Tyrosine is the signature residue of this site, where several of its aromatic rings line the strands of the target, a GIY-YIG domain-containing protein from unclassified Candidatus Aminicenantes. The binder is a nanobody, numbered sequentially along its chain. All structures and binding effects here are computed predictions, and experiment might disagree.

Target: MMGFTRWGYYFYGPFSDLDELSDTPGVYVLLCEIGKNILDVGESENVRARVKNHERSDCWRENCFGAIIYSVTYILDEEERRELEKRIRESERVACGER

Starting nanobody: EVQLLESGGGLVQAGDSLRLSCAASGRTISKLVVGWFRQAPGKEREFVAAIIWSDGTTYYADSVKGRFTISRDNAKNTVYLQMNSLKPEDTAIYYCAAGPIINPYGSTPPEAMRYWGQGTQVTVSS

Co-folded model of the target and the binder:
Amino acid sequence: MMGFTRWGYYFYGPFSDLDELSDTPGVYVLLCEIGKNILDVGESENVRARVKNHERSDCWRENCFGAIIYSVTYILDEEERRELEKRIRESERVACGER
Amino acid sequence: EVQLLESGGGLVQAGDSLRLSCAASGRTISKLVVGWFRQAPGKEREFVAAIIWSDGTTYYADSVKGRFTISRDNAKNTVYLQMNSLKPEDTAIYYCAAGPIINPYGSTPPEAMRYWGQGTQVTVSS
């Protein structure tokens, strides 16, 4: 299982297939494969379900030429997930969602 | 901050059982995954077993499944590793570790753990 450490957490991926994500609490980071720009970041009690049914998917397509790839860290604690999401949005250029 | 202290290691013969303990102190561990890793000489530190403290969900490496059991005691803030049917291949320093990350893919990389104990030696002679 491939992964990387960033923002103080170990992340799985990036995956090219949405079905490689798990129905598990975590923080997801979506990137465009071309250019590696960050499209979105969020936290959920169920990452796979959240990403699969996400309301911002049109924004992702508008900001990515090519395939979307998925990175995820699975974190048990909701407060820790929210803090990580905030840290990423504050420290990175994120194309979609609120600043 | 969490401090982890392992105990229960020793020298045993193949086929024997041994129980390791990991006492946690400092901050509450109720929001953490706690587990065991081991490192044999010349080898990388590898995942053995883990438990989600809050709900008791357990995970095991394939190499120990059916022989090792991880458990917890809420009152003592302690995690146990019951090791049965020990083999010489189980010889290693065993480390207790804790961190916030769940690994639904079947094993936990050491990089996912935040806190580490000092380790306890288990030696299994043939």

The target presents Tyr9, Tyr10, Tyr12, Thr73 and Tyr74 on strands, Leu76 and Asp77 in a loop, and Glu80 on a helix. The nanobody meets them mostly through CDR3. Each variant is built on the best design so far, called the baseline.

The first variant combines I52V in CDR2 with P100W in CDR3 and is predicted to bind more weakly. The shorter Val52 only grazes the target's Leu76. Trp100 reaches the target's Tyr9 but loses the backbone hydrogen bond that Pro100 makes with Leu76, and the binder's Arg114 loses its salt bridge to the target's Glu80. The new ring apparently does not repay these losses, though neither edit is tested alone here.

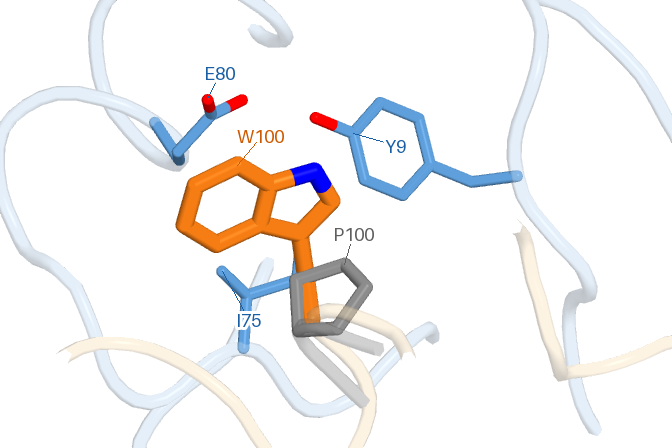
P100W near the target's Tyr9, Ile75 and Glu80, with the old side chain gray, the new one orange and target residues blue. In every panel, a dashed line is a polar contact in that particular model; the text goes by what most predictions agree on, which may be fewer bonds.

With I52S and R114P, predicted binding is greatly reduced. The small, polar Ser52 offers little to the target's Leu76. In CDR3, Arg114 donates a hydrogen bond to the target's Tyr9 and pairs with the negative Glu80, and proline can do neither. Both losses may contribute.

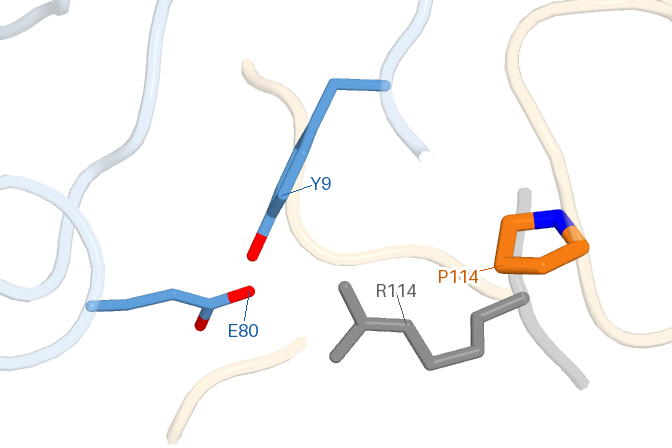
R114P with the target's Tyr9 and Glu80.

T108S, in CDR3, is expected to enhance affinity. Neither threonine nor serine holds a lasting contact with the target, so the contacts do not explain the gain. Ser108 enters the baseline.

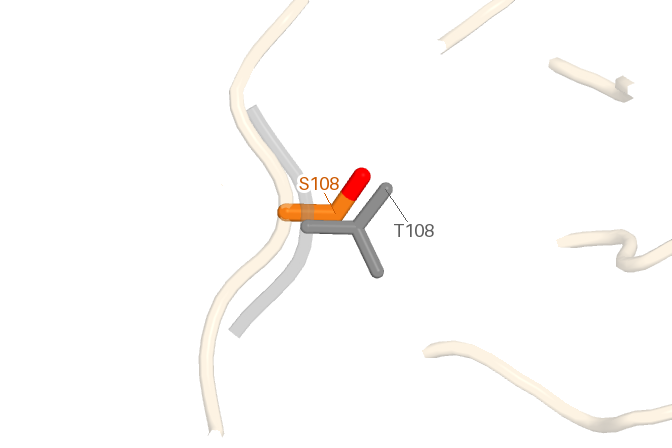
T108S, with no target residue near enough to draw.

Next come I101Q and S107T, both in CDR3, which together are predicted to strengthen binding. Ile101 rests against the target's Tyr9 and Tyr10. Glutamine keeps that packing and adds hydrogen bonds to the target's Thr73 and the backbone of Tyr10, while Thr107 just brushes the target's Met1. An amide that finds polar partners beside the rings is the likelier source of the gain, but the edits are not separated. Both are carried forward.

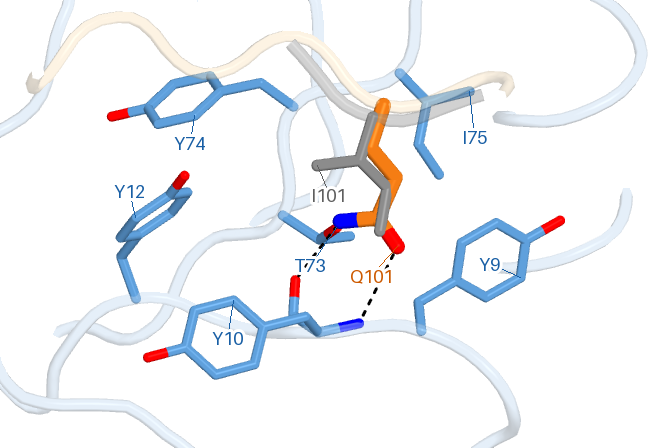
I101Q among the target's Tyr9, Tyr10, Tyr12, Thr73, Tyr74 and Ile75.

I52V on its own leaves predicted binding essentially unchanged. Valine, like isoleucine, lies against the target's Leu76, so a slightly smaller hydrophobic group seems to suffice. This points to P100W as the costlier edit in the first variant, although the baseline has since changed. Ile52 stays.

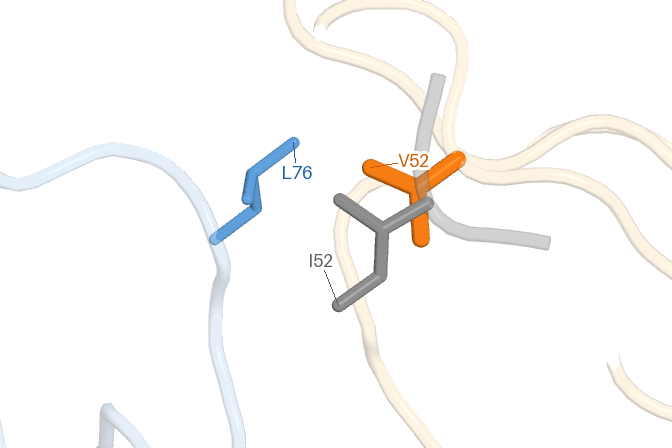
I52V beside the target's Leu76.

A variant carrying Y59F and I102Q is much less likely to bind, by the model. Position 59, in CDR2, does not engage the target with either ring. Ile102, in CDR3, nestles among the target's Thr24, Tyr74 and Leu76 and forms a backbone hydrogen bond with Tyr74. Gln102 retains only the packing with Tyr74. A branched hydrophobic side chain probably fills this spot better and helps hold the two backbones together.

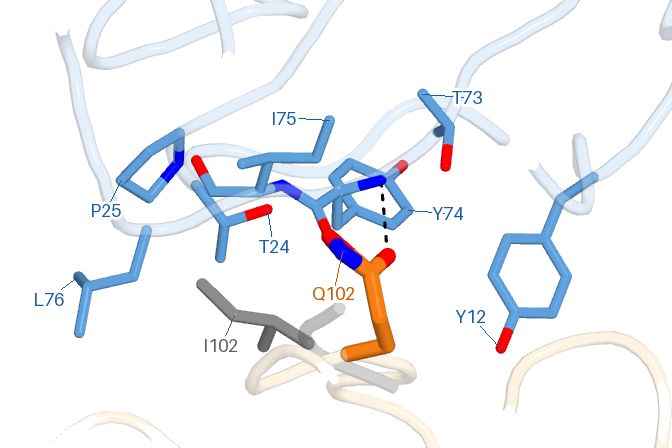
I102Q and its target neighbours, including Thr24, Pro25, Tyr74 and Leu76.

Pairing Y59D with Y105R is expected to reduce affinity sharply. In the baseline, Tyr105 of CDR3 sits against the target's Met1, Tyr12, Phe15 and Tyr74, and hydrogen-bonds to Tyr74 and the backbone of Glu20. The variant cannot be placed on the target with confidence, so its contacts are unknown and the effect cannot be divided between the edits.

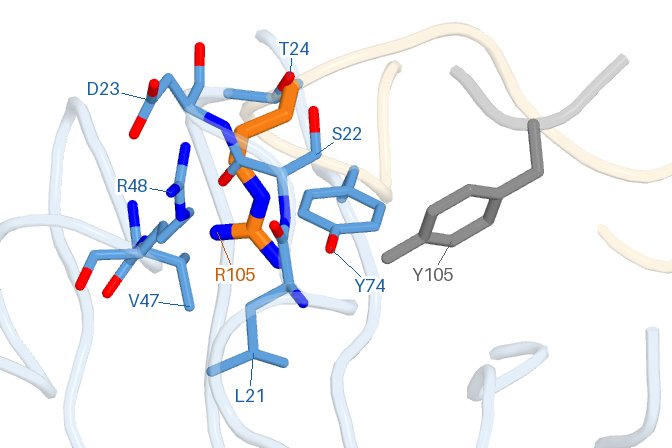
Y105R, with the variant laid onto the earlier design's pose, near target residues including Ser22, Asp23, Arg48 and Tyr74.

Y105I alone is predicted to bind far more weakly. Isoleucine keeps none of the tyrosine's contacts, the nanobody shifts its pose, and its Ile52 leaves the target's Leu76. Hydrophobicity is evidently not enough at position 105. The pocket seems to want a flat ring with a polar tip.

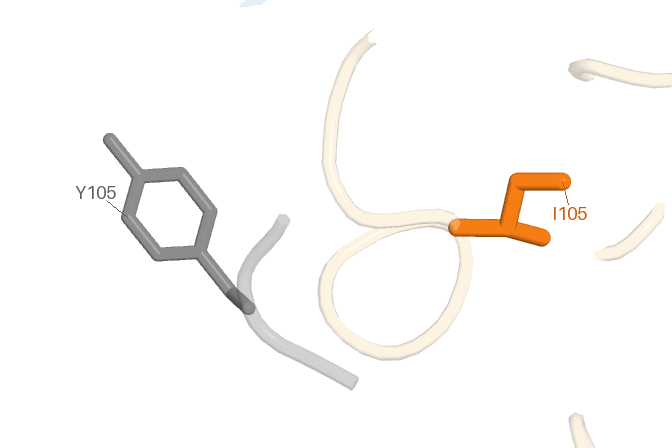
Y105I, with the old binder laid onto the new pose and no target residue near enough to draw.

In CDR1, S30K makes no real difference to predicted binding. Ser30 skims the target's Leu76, and lysine finds no stable partner, so little is lost or gained. The baseline keeps serine.

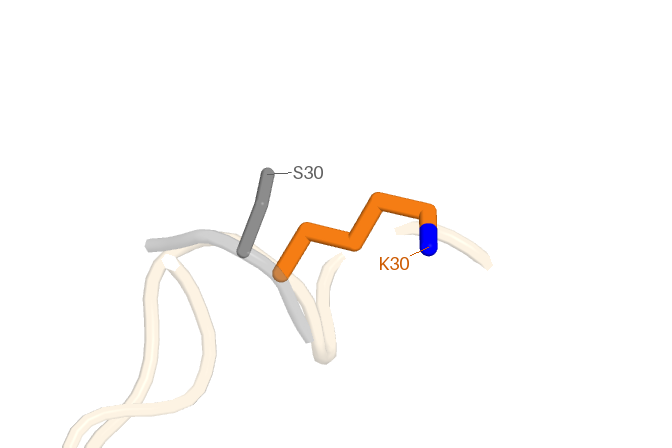
S30K, with no target residue within drawing range.

With S54R, in CDR2, expected affinity stays about level. Ser54 hardly reaches the target's Leu76, whereas arginine lies against it and hydrogen-bonds to its backbone. The cost of ordering a long, flexible side chain may cancel the added contacts, and the edit is not kept.

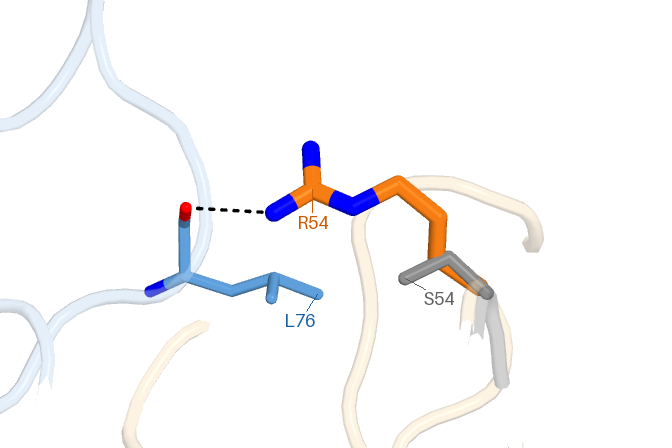
S54R beside the target's Leu76.

S30R also leaves predicted binding about where it is. Like lysine, arginine gives up the serine's faint touch on the target's Leu76 and settles on nothing else. Positive charge here appears to have no use, and Ser30 remains.

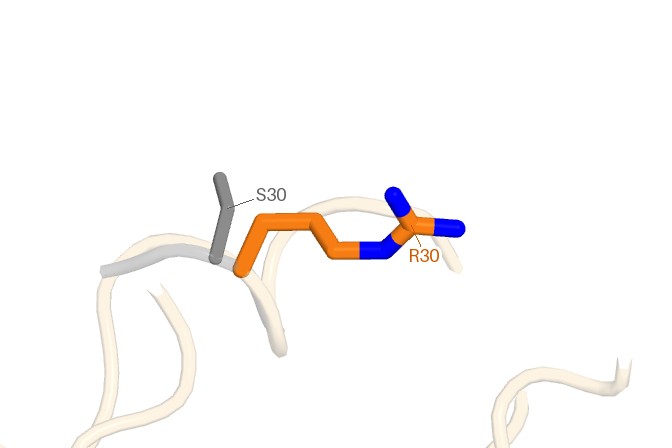
S30R, with no target residue close enough to show.

Q101H together with S108T is predicted to weaken binding greatly. Histidine trades the glutamine's contacts with the target's Tyr9, Tyr10 and Thr73 for packing and a hydrogen bond with Tyr12, while the binder's Asn103 loses its own bond to that tyrosine. Position 108 only grazes Tyr12 either way, but restoring threonine undoes an earlier gain, so both edits may share in the loss.

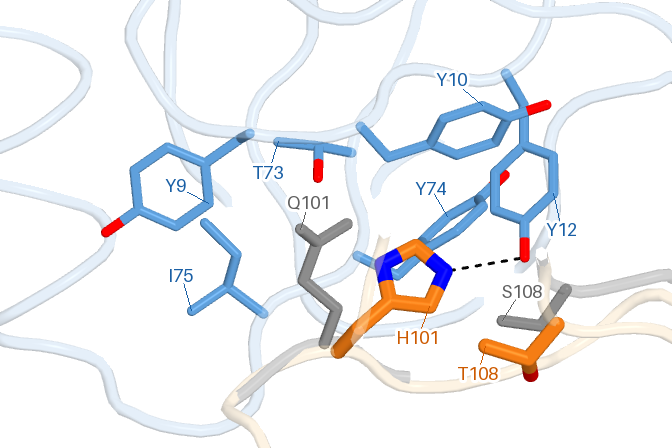
Q101H and S108T with target residues including Tyr9, Tyr10, Tyr12 and Thr73.

N103P, in CDR3, is expected to enhance affinity greatly. Proline gives up the asparagine's hydrogen bond to the target's Tyr12 and scarcely touches that ring. Its neighbours, however, gain: Pro104 now rests on Tyr12, Thr107 forms a backbone hydrogen bond to it, and Arg114 bonds to the target's Tyr9. Proline restricts backbone rotation, so it plausibly holds the loop in a shape that fits, outweighing also the lost packing of Pro100 against the target's Glu80. Pro103 joins the baseline.

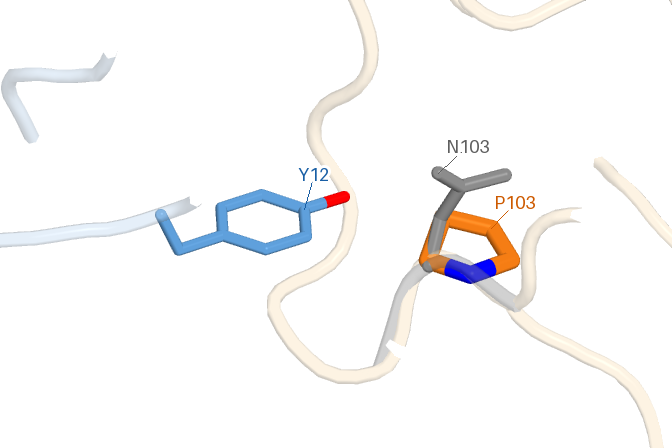
N103P beside the target's Tyr12.

The combination of P100Y and R114H is less likely to bind, by the model. Tyr100 preserves the backbone hydrogen bond with the target's Leu76. His114, shorter than arginine and mostly uncharged, engages neither Tyr9 nor Glu80 on the target. The missing salt bridge is a plausible cause, though the binder's Gln101 and Ile102 also lose some packing.

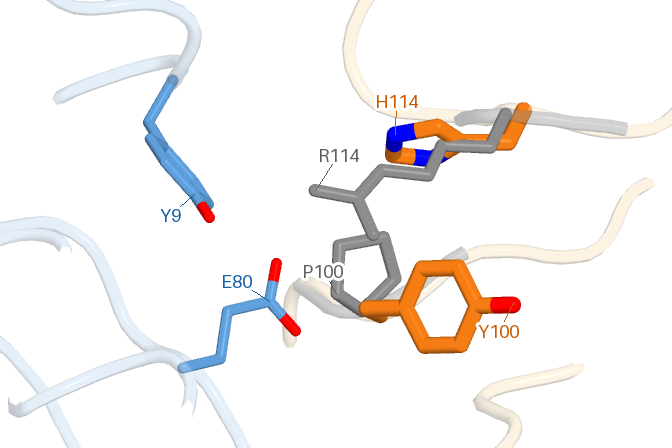
P100Y and R114H with the target's Tyr9 and Glu80.

For P103T, predicted binding is reduced. Threonine touches the target's Tyr12 as lightly as proline does, but the binder's Pro104 and Thr107 lose their hold on that residue, and Ile102 leaves the target's Pro25. A salt bridge gained between the binder's Lys31 and the target's Asp77 does not make up the difference. This supports the idea that proline works through loop shape.

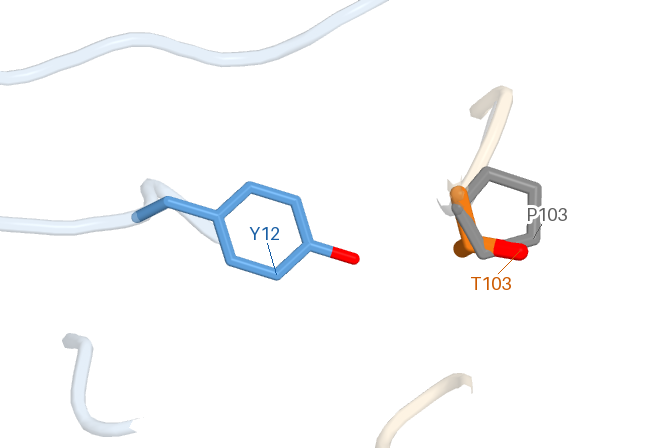
P103T beside the target's Tyr12.

P103H with P109I is predicted to bind much more weakly. His103 hydrogen-bonds to the target's Tyr12, and Ile109 covers the target's Tyr10 as Pro109 does. Yet the binder's Pro104 and Thr107 again lose their contacts with Tyr12. Removing two prolines may loosen CDR3 more than a direct hydrogen bond can offset.

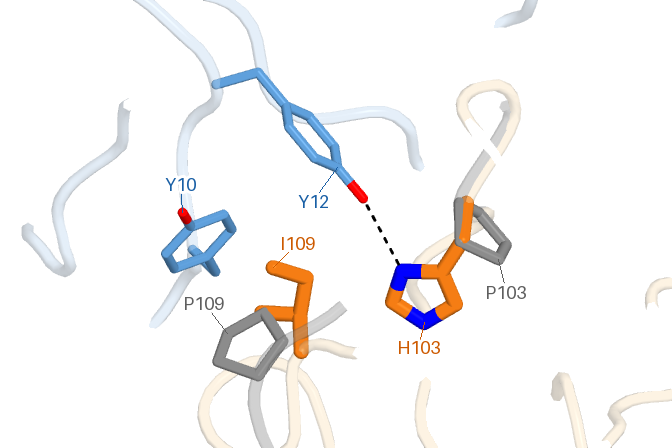
P109I and P103H with the target's Tyr10 and Tyr12.

When P103F accompanies Y105D, expected affinity falls steeply. Phe103 lies against the target's Tyr12, but the backbone bond from the binder's Thr107 is gone. Asp105 hydrogen-bonds to Tyr12 in place of all the tyrosine's contacts. Its short carboxylate cannot fill the pocket and may be repelled by the target's Glu20, although the loss of proline probably matters too.

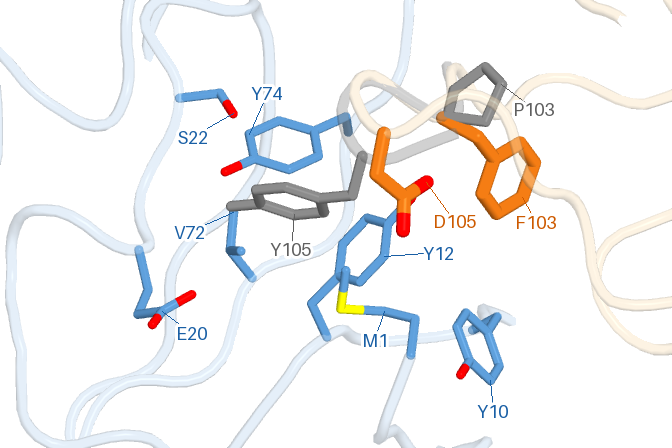
Y105D and P103F with target residues including Met1, Tyr12, Glu20 and Tyr74.

The pair P103A and Y105S is far less likely to bind, by the model. Ala103 only skims the target's Tyr12, the binder's Thr107 again loses its bond, and Ser105 holds nothing on the target. Serine has a hydroxyl, but without the ring it presumably cannot reach the tyrosine's partners. Either edit could be costly.

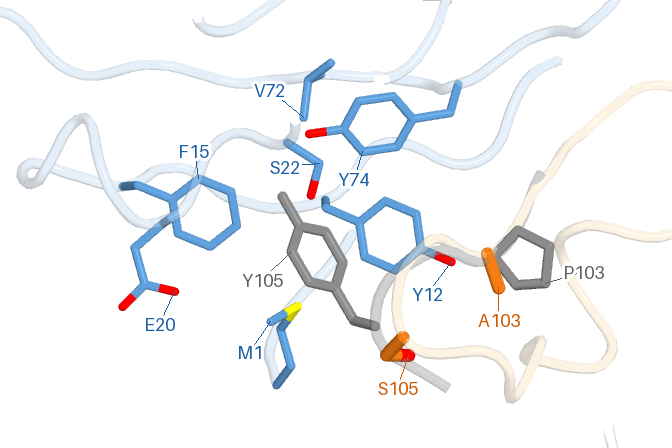
Y105S and P103A with target residues including Tyr12, Phe15, Glu20 and Tyr74.

Y105R, now by itself, is predicted to weaken binding. Arginine forms a salt bridge with the target's Glu20 and hydrogen-bonds to the backbones of Asp19 and Glu20. It abandons the target's Met1, Tyr12, Phe15 and Tyr74, however, and the binder's Pro104 slips off Tyr12. Even well-matched charge seems worth less here than aromatic packing.

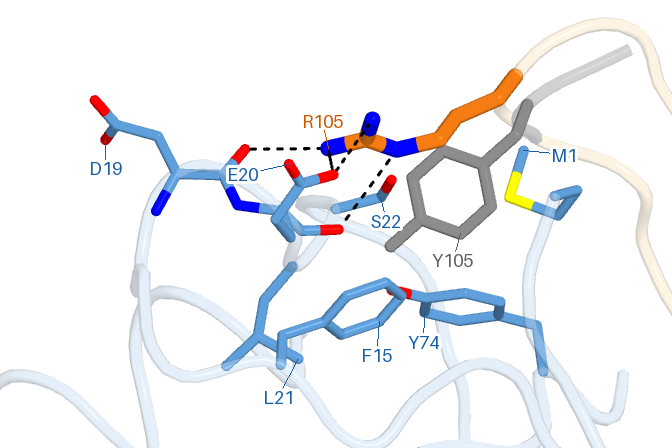
Y105R with target residues including Met1, Phe15, Asp19, Glu20 and Tyr74.

The best design overall carries I101Q, N103P, S107T and T108S, all in CDR3. Its interface is modelled with confidence, and it is predicted to bind far more tightly than the starting nanobody.

Final nanobody: EVQLLESGGGLVQAGDSLRLSCAASGRTISKLVVGWFRQAPGKEREFVAAIIWSDGTTYYADSVKGRFTISRDNAKNTVYLQMNSLKPEDTAIYYCAAGPQIPPYGTSPPEAMRYWGQGTQVTVSS

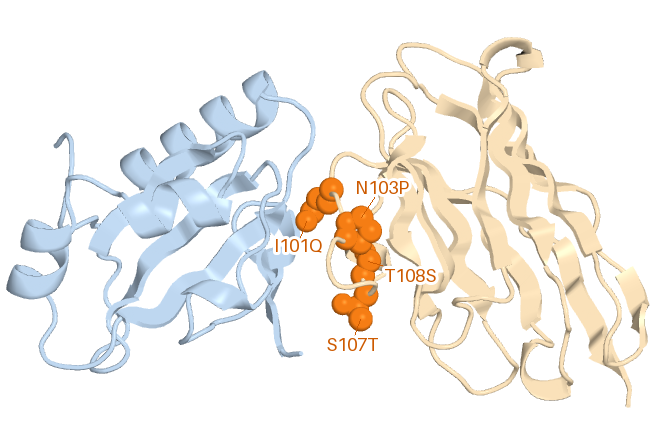
The final complex, with the target pale blue, the binder pale orange and the side chains that differ from the start as orange spheres.

For this target, the predictions favor a firmly shaped CDR3 laid across the tyrosines. They favor tyrosine at binder position 105, in the pocket formed by the target's Met1, Tyr12, Phe15 and Tyr74, and proline at 103, which appears to position Pro104 and Thr107 against Tyr12. Serine is preferred to threonine at 108, for reasons the contacts do not reveal. With less certainty, because the edits come in pairs, they favor glutamine at 101 for the target's Tyr10 and Thr73, isoleucine at 102 between Thr24 and Leu76, arginine at 114 for Tyr9 and Glu80, and the prolines at 100 and 109. Isoleucine and valine serve about equally at 52, and positive charge at 30 or 54 brings no predicted benefit. The changes to avoid are those that empty the aromatic pocket, break the backbone hydrogen bonds to the target's Tyr74 and Leu76, remove the salt bridge to Glu80, or give up Pro103 for a direct contact.